# Redesigning a nanobody against the chaperone NapD

The target is the chaperone NapD from Alphaproteobacteria: MSISSLVMHVRPEAIDAVTVALGEFEGVELHAVTEDSRLVVTVDQPDNRKASDTLTRLQGLSGVLNASLIYNYFEPDTDAKEEGDDSL

The starting nanobody, numbered sequentially along its chain: QVQLVESGGGLVQSGDSLRLSCTASGRLSDYLEMGWYRQAPGKRRELVADIDINGGTLYADSVKGRFTISRDNTKDTVYLQMNSLKPEDTAVYYCNALAMADYRDYWGKGTQVTVSS

Co-folded model of the target and the binder:
């Protein structure tokens, strides 16, 4: 399981088109659109390779100036048994 | 409440340098990004330089090589070093912070930079 948080910088005139395009991506969720054409987005994918592919595709959308990976959480999908745990 | 205080603006001549400072309330680690935007009369506000929580930077093409954004986490301050200033850089410069807790933008009041030829 791979969850990535990123900030996308988008041309102002492309915000609507990019927002619509984000809806076509599996595992991609828009959390905020800021006043100056930035999108806060999460990418939830099965593994880091799929997450990286998704990021590359997001960076390639028309009107996207930059997509910066801010935080990545990766949990391997298995070692035998894995239980929920109270972590810090 | 996020508060941003800018300083360092002024009137300078073409070719001069200025350094802008923006001090944030709270810690810089509370923000996904901080940066500088500018707005000249009759134009929309545009990104100048941005620095994210991991230290990654982004610059507008018009300022690359001349401006440098940096931060000092011990002073909760972000700096914009502006070298080789041109009349085209004349604008109000705004500090921006994108808060991690609520994903909202916060803006300073702006500081005027005027570059005479």
């Amino acid at each position: 399981m791979s969850i990535s948080s990123l900030v996308m910088h988008v041309r102002p005139e492309a915000i609507d088109a990019v927002t619509v395009a984000l809806g076509e991506f599996e595992g991609v969720e828009l959390h905020a659109v800021t006043e100056d054409s930035r999108l806060v987005v999460t990418v939830d994918q099965p593994d880091n390779r799929k997450a990286s592919d998704t990021l590359t595709r997001l960076q390639g959308l028309s009107g996207v100036l930059n997509a910066s990976l801010i935080y990545n959480y990766f949990e391997p999908d298995t070692d035998a048994k894995e239980e929920g745990d109270d972590s810090l | 409440q996020v508060q941003l205080v800018e300083s360092g603006g002024g009137l300078v001549q073409s070719g001069d340098s200025l350094r802008l400072s923006c001090t944030a309330s709270g810690r810089l680690s509370d923000y996904l990004e901080m940066g500088w935007y500018r707005q000249a009369p009759g134009k929309r506000r545009e990104l100048v330089a941005d620095i994210d929580i991991n230290g990654g930077t982004l610059y507008a093409d018009s300022v690359k090589g001349r401006f440098t954004i940096s931060r000092d986490n011990t002073k909760d301050t972000v700096y914009l070093q502006m070298n080789s200033l041109k009349p085209e850089d004349t604008a109000v410069y705004y500090c921006n912070a994108l808060a991690m807790a609520d994903y909202r933008d916060y803006w300073g009041k702006g500081t005027q930079v005027t570059v005479s030829s």

All structures and outcomes here come from computational predictions of the binding interface, not from measurements.

## Alanine 101 to serine

Q: What happens when the binder's alanine 101, in CDR3, becomes serine?

A: Predicted affinity is essentially unchanged. Neither side chain makes a lasting contact with NapD, so the added hydroxyl seems to have no partner. The starting design remains the reference, the best so far.

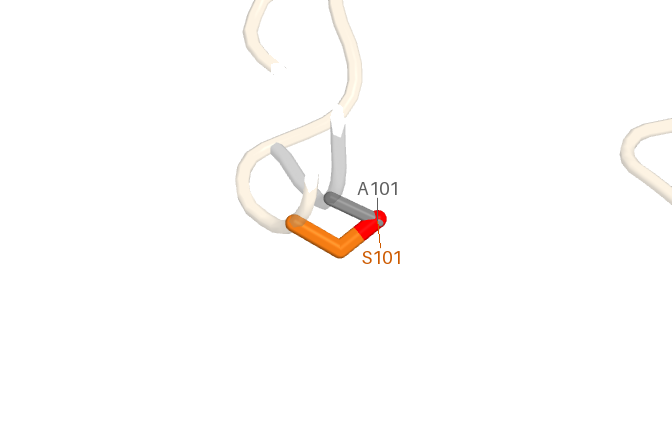
Alanine 101 to serine, with no target residue close enough to draw; close-ups show old side chains in gray, new ones in orange and target residues in blue. Dashes in these pictures mark polar contacts in a single prediction; only those that persist from model to model count as bonds in the text.

## Leucine 98 to phenylalanine

Q: How does the binder fare with leucine 98 in CDR3 changed to phenylalanine?

A: The swap is computed to be unfavorable. Leucine rests against the target's Val7 and Val40, a natural match of nonpolar groups. With phenylalanine the prediction finds no reliable binding arrangement, perhaps because the rigid ring does not fit. Leucine stays.

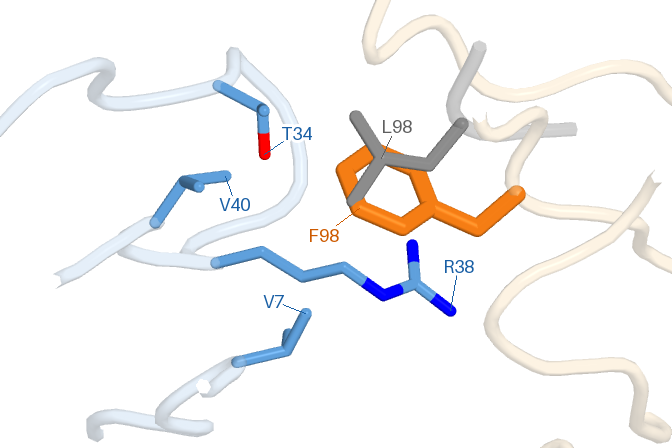
Leucine 98 to phenylalanine, with target Val7, Thr34, Arg38 and Val40.

## Aspartate 105 to serine

Q: What does changing the binder's aspartate 105 to serine do in CDR3?

A: Predicted affinity rises sharply, and this design becomes the reference. Aspartate touches and hydrogen-bonds to the target's Thr34, bonds to the Glu35 backbone and forms a salt bridge with Arg38. Serine trades all that for a hydrogen bond to the target's Asp36.

Other contacts shift too. The binder's Asp50 gains a salt bridge to target Arg38, its Asn96 bonds to target Asp36, and its Glu33 settles against target His9. Meanwhile, binder Arg45 loses its salt bridges to the acidic Glu35–Asp36 loop, and binder Tyr37 its bond to Arg38. Removing a negative charge beside that loop plausibly relieves enough repulsion to outweigh the losses.

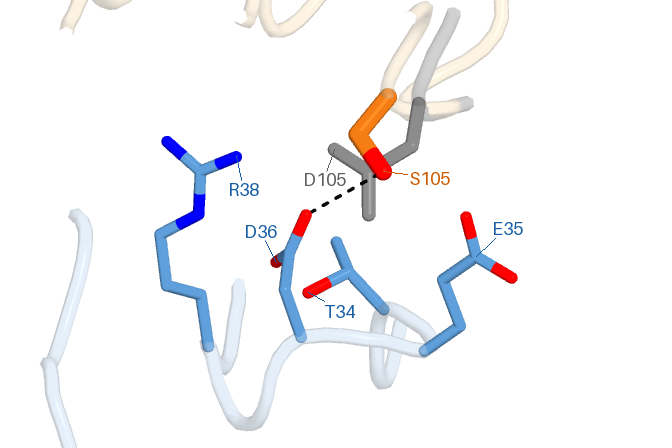
Aspartate 105 to serine, with target Thr34, Glu35, Asp36 and Arg38.

## Aspartate 50 to histidine

Q: What if the binder's aspartate 50, in CDR2, becomes histidine?

A: The design comes out far behind in the prediction, so aspartate stays. Aspartate lies against the target's His9 and pairs with its positively charged Arg38. Histidine touches both but cannot form the salt bridge, which probably explains the drop.

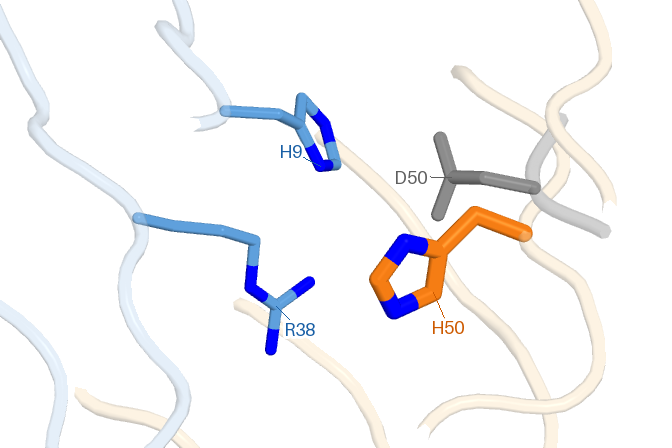
Aspartate 50 to histidine, with target His9 and Arg38.

## Leucine 98 to tyrosine

Q: How does changing the binder's leucine 98 to tyrosine turn out?

A: It is predicted to impair binding severely and is dropped. In the current reference, leucine sits against the target's Val7 and Arg38. Tyrosine, like phenylalanine, leaves the complex without a dependable model, suggesting that aromatic rings are too bulky here.

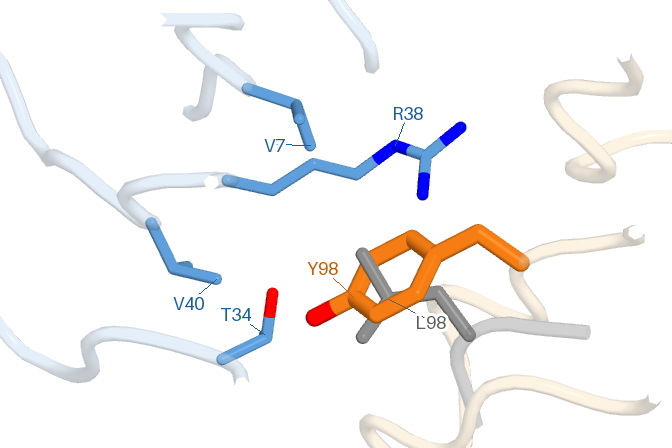
Leucine 98 to tyrosine, with target Val7, Thr34, Arg38 and Val40.

## Aspartate 52 to tyrosine

Q: What follows from swapping the binder's aspartate 52 to tyrosine in CDR2?

A: Predicted affinity falls steeply, and the reference stands. Aspartate simply touches the target's Ile70, while tyrosine also lies against Ser68 and hydrogen-bonds to it. Despite this and some gains elsewhere, the binder's Glu33 loses its hold on target His9, and its Leu32 leaves target Val7. The ring may be pushing its neighbors out of place.

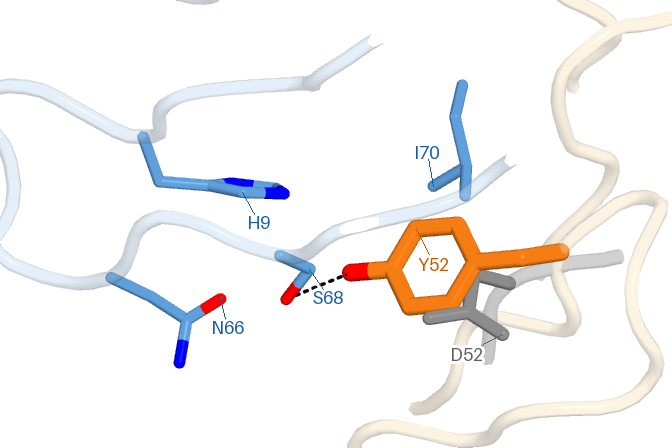
Aspartate 52 to tyrosine, with target His9, Asn66, Ser68 and Ile70.

## Aspartate 50 to glutamate

Q: And the binder's aspartate 50 to glutamate?

A: This swap comes out behind in the prediction and is not kept. Glutamate preserves the salt bridge to the target's Arg38 and adds a hydrogen bond to His9, though the binder's Glu33 no longer presses against that histidine. The contacts do not clearly explain the loss; the longer chain may crowd the site.

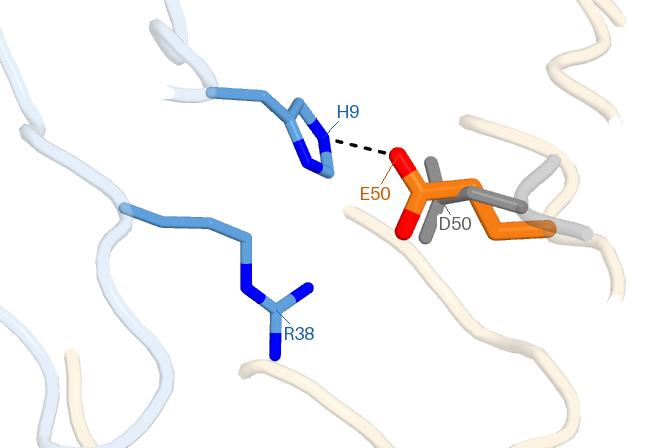
Aspartate 50 to glutamate, with target His9 and Arg38.

## Aspartate 52 to isoleucine

Q: What is the effect of changing the binder's aspartate 52 to isoleucine?

A: It is computed to be strongly unfavorable, so aspartate remains. Isoleucine looks a sensible partner for the target's Ile70, and it touches both that residue and Ser68. However, the binder's Glu33 and Asp50 stop packing against target His9, and its Leu32 again leaves Val7. Local packing seems to come at the neighbors' expense.

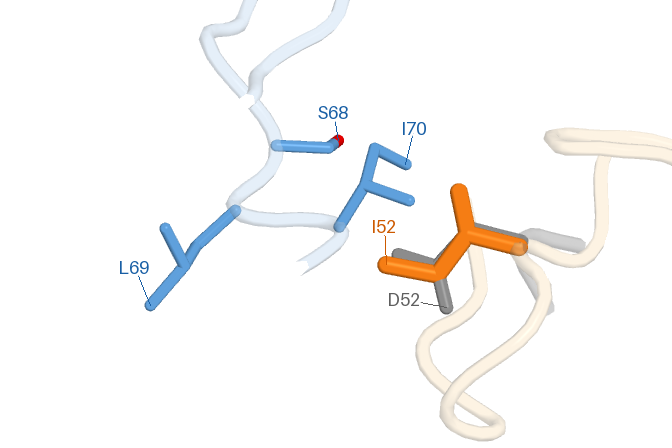
Aspartate 52 to isoleucine, with target Ser68, Leu69 and Ile70.

## Glutamate 33 to tryptophan

Q: In CDR1, how does the binder respond to glutamate 33 to tryptophan?

A: The design lands far behind in the prediction and is set aside. Glutamate lies against the target's Val7 and His9, hydrogen-bonds to His9 and forms a salt bridge with Arg38. Tryptophan removes the charge and adds considerable bulk, and no trustworthy complex emerges.

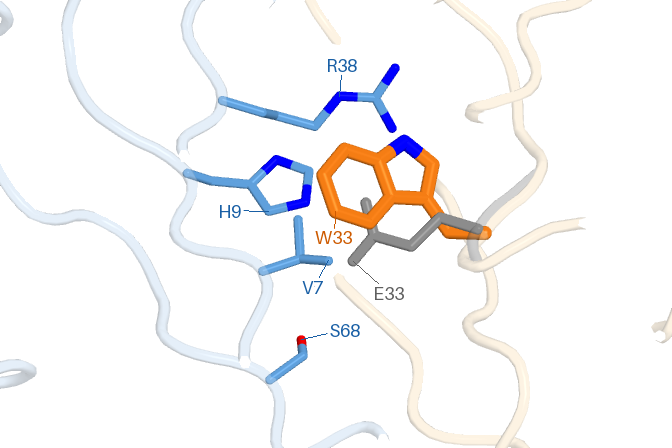
Glutamate 33 to tryptophan, laid onto the earlier design's pose, with target Val7, His9, Arg38 and Ser68.

## Aspartate 52 to methionine

Q: Where does the binder's aspartate 52 to methionine leave the design?

A: Predicted affinity drops a long way, and the swap is discarded. Methionine contacts the target's Ser68 as well as Ile70. A few contacts appear elsewhere, but those around target His9 and Val7 vanish just as with isoleucine. Even a flexible side chain may be too large here.

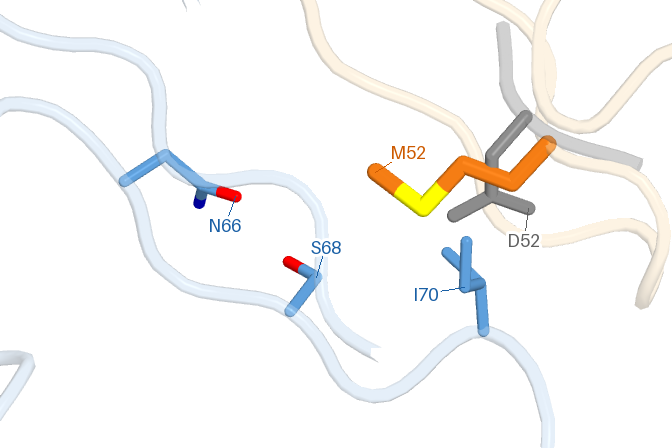
Aspartate 52 to methionine, with target Asn66, Ser68 and Ile70.

## Glutamate 33 to alanine

Q: What happens with the binder's glutamate 33 changed to alanine?

A: The swap is predicted to impair binding greatly, so glutamate stays. Alanine only grazes the target's Arg38, giving up the salt bridge and the contacts with Val7 and His9. New hydrogen bonds elsewhere apparently cannot compensate. Since alanine adds no bulk, the result points to the value of glutamate's own interactions.

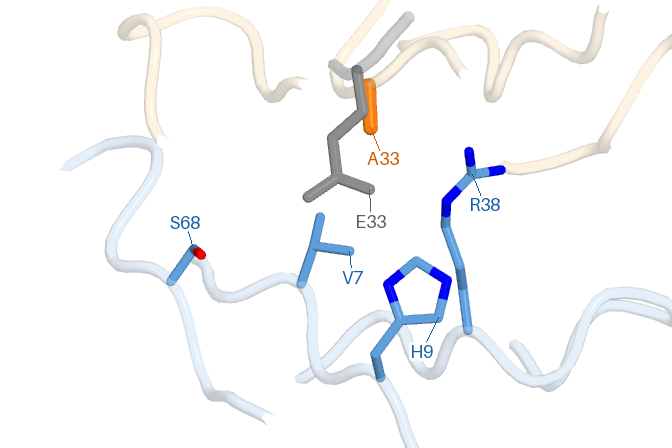
Glutamate 33 to alanine, with target Val7, His9, Arg38 and Ser68.

## Tyrosine 103 to leucine

Q: What comes of changing the binder's tyrosine 103 to leucine in CDR3?

A: The swap is computed to be favorable, and leucine joins Ser105 in the new reference. Both side chains rest against the target's His31, Ala32 and Val40, so the contacts alone do not explain the gain. The smaller leucine may fit this largely nonpolar patch more comfortably.

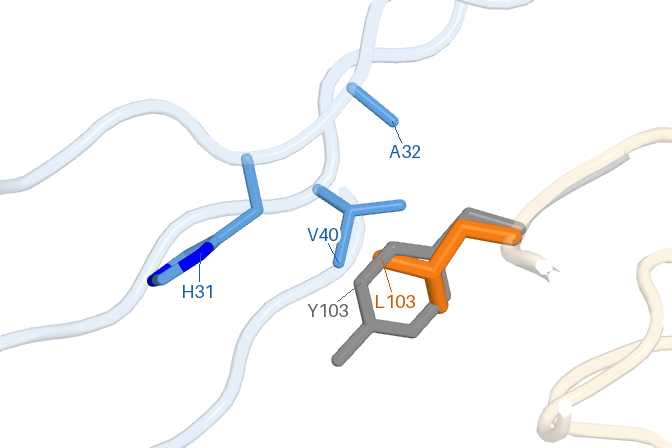
Tyrosine 103 to leucine, with target His31, Ala32 and Val40.

## Aspartate 50 to lysine

Q: How does the binder's aspartate 50 to lysine play out?

A: Predicted affinity falls sharply, and aspartate is retained. Lysine puts a positive charge where an acid pairs with the target's Arg38, and the model cannot settle on a credible complex. Repulsion is a likely cause, possibly compounded by lysine's length.

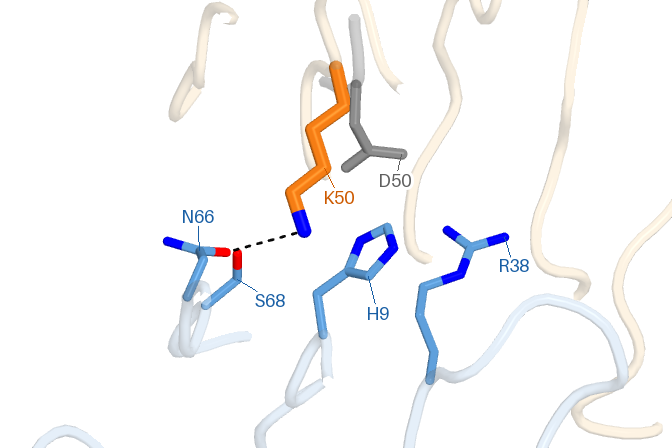
Aspartate 50 to lysine, with target His9, Arg38, Asn66 and Ser68.

## Glutamate 33 to methionine

Q: What about the binder's glutamate 33 to methionine?

A: It is computed to be highly unfavorable, leaving the reference as it is. Methionine is close to glutamate in size and lies against the target's Val7 and His9, but it loses the hydrogen bond to His9 and the salt bridge to Arg38. Filling the space appears insufficient without the acidic tip.

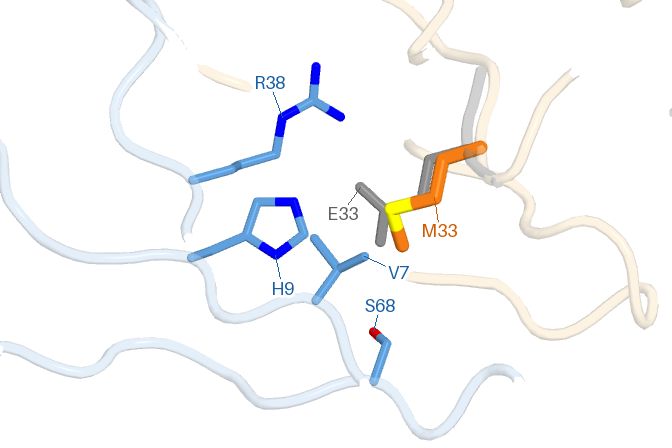
Glutamate 33 to methionine, with target Val7, His9, Arg38 and Ser68.

## Glutamate 33 to histidine

Q: What does the prediction make of the binder's glutamate 33 to histidine?

A: This design trails far behind in the prediction and is not carried forward. Histidine can form hydrogen bonds, but it has no negative charge to offer the target's Arg38, and its binding arrangement is left uncertain. Polarity alone does not seem to replace glutamate.

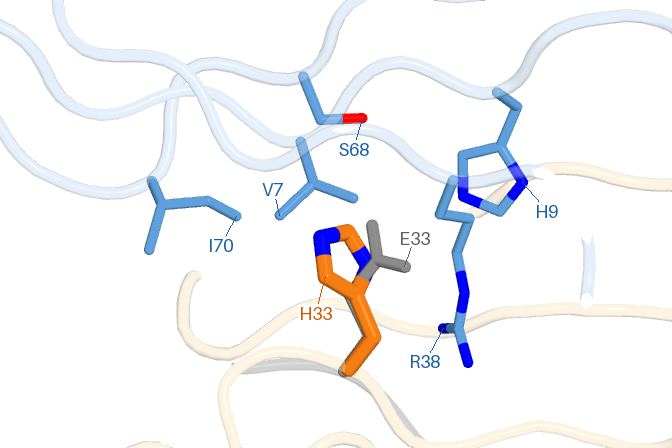
Glutamate 33 to histidine, laid onto the earlier design's pose, with target Val7, His9, Arg38, Ser68 and Ile70.

## Serine 105 to proline

Q: What changes when the binder's serine 105 becomes proline?

A: The swap is predicted to impair binding, so serine stays. Proline touches the target's Thr34 but cannot donate serine's hydrogen bond to Asp36. Losing that bond, along with proline's constraint on the backbone, could account for the decline.

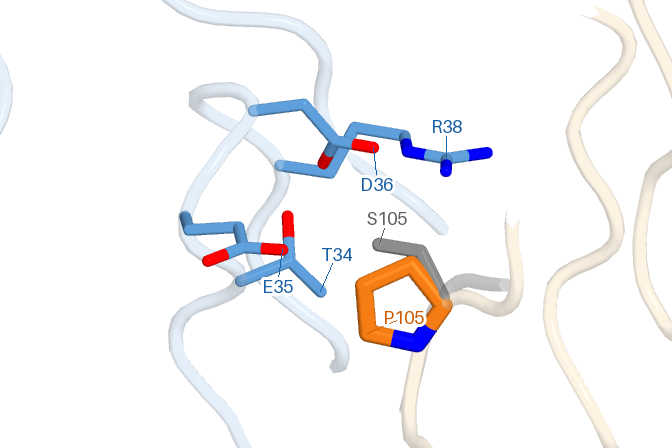
Serine 105 to proline, with target Thr34, Glu35, Asp36 and Arg38.

## Methionine 100 to glutamate

Q: How does the binder do with methionine 100 in CDR3 changed to glutamate?

A: It comes out ahead in the prediction and becomes the reference. Methionine has no consistent partner on NapD, whereas glutamate lies against the target's Tyr71 and hydrogen-bonds to it. A carboxylate is a good acceptor for a tyrosine hydroxyl, so this new link probably supplies the gain.

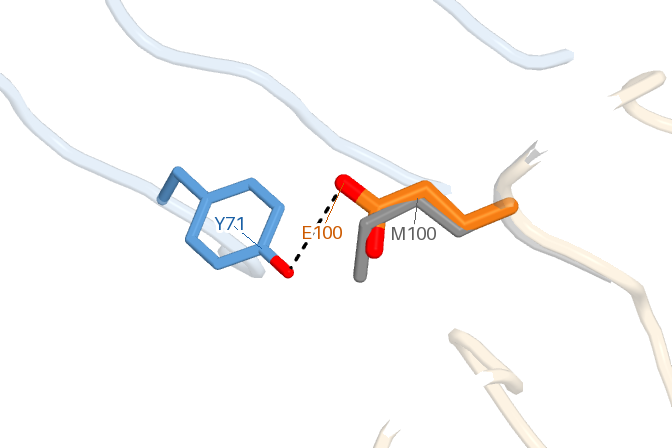
Methionine 100 to glutamate, with target Tyr71.

## Glutamate 100 to tyrosine

Q: What if the binder's glutamate 100 then changes to tyrosine?

A: Predicted affinity falls, and glutamate is kept. Tyrosine could in principle stack with the target's Tyr71, but like methionine it finds no stable contact. That supports the idea that glutamate's hydrogen bond is what helps.

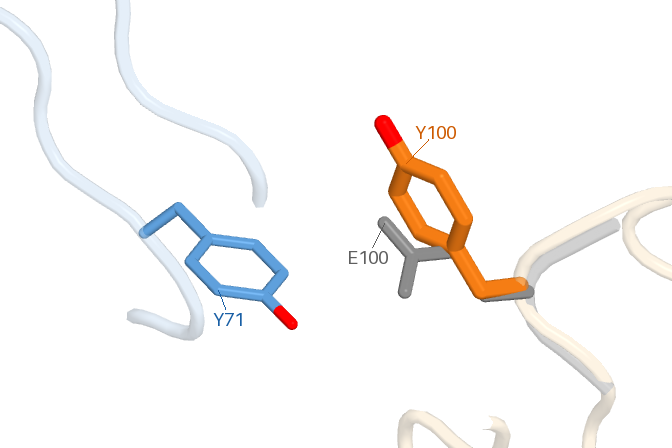
Glutamate 100 to tyrosine, with target Tyr71.

## Aspartate 52 to tyrosine, revisited

Q: With Leu103 and Glu100 now in the binder, what does aspartate 52 to tyrosine do?

A: Again it is computed to be strongly unfavorable, and aspartate stays. Tyrosine once more touches the target's Ile70 and bonds to Ser68. This time, alongside a few gains, binder Glu33 leaves target Val7, binder Tyr37 leaves target Asp36, and binder Asp50 trades packing on target His9 for a hydrogen bond. Extra bulk again seems to unsettle the interface.

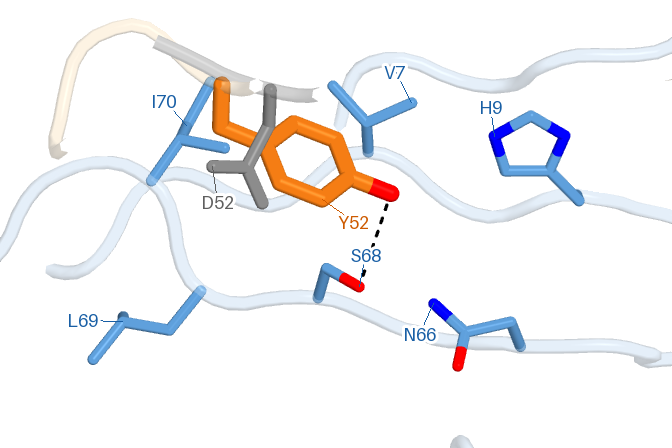
Aspartate 52 to tyrosine, with target Val7, His9, Asn66, Ser68, Leu69 and Ile70.

## The resulting design

The best design carries aspartate 105 to serine, tyrosine 103 to leucine and methionine 100 to glutamate, all in CDR3. It comes out far ahead of the start in the prediction, with a confidently modelled interface.

Its sequence: QVQLVESGGGLVQSGDSLRLSCTASGRLSDYLEMGWYRQAPGKRRELVADIDINGGTLYADSVKGRFTISRDNTKDTVYLQMNSLKPEDTAVYYCNALAEADLRSYWGKGTQVTVSS

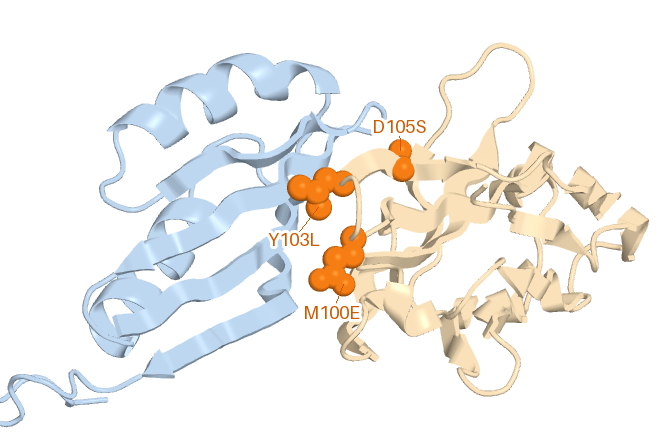
The whole final complex, with the target in pale blue, the binder in pale orange and the side chains that differ from the start as orange spheres.

## What NapD wants from a binder

The predictions favor acids facing the target's His9 and Arg38: glutamate at binder position 33 and the shorter aspartate at 50. Beside the target's acidic Glu35–Asp36 loop, they prefer a small, neutral hydrogen-bond donor, serine at 105. Leucines at 98 and 103 suit the patches around target Val7 and Val40, and glutamate at 100 reaches target Tyr71. The binder's Tyr37, Asn54, Leu58, Asn96 and Trp107 also contact NapD, but their importance is untested.

The predictions argue against removing either acid near target Arg38, placing aspartate or proline at binder position 105, using aromatic rings at 98, or replacing Asp52 with a larger, more hydrophobic residue, even one that makes additional contacts of its own.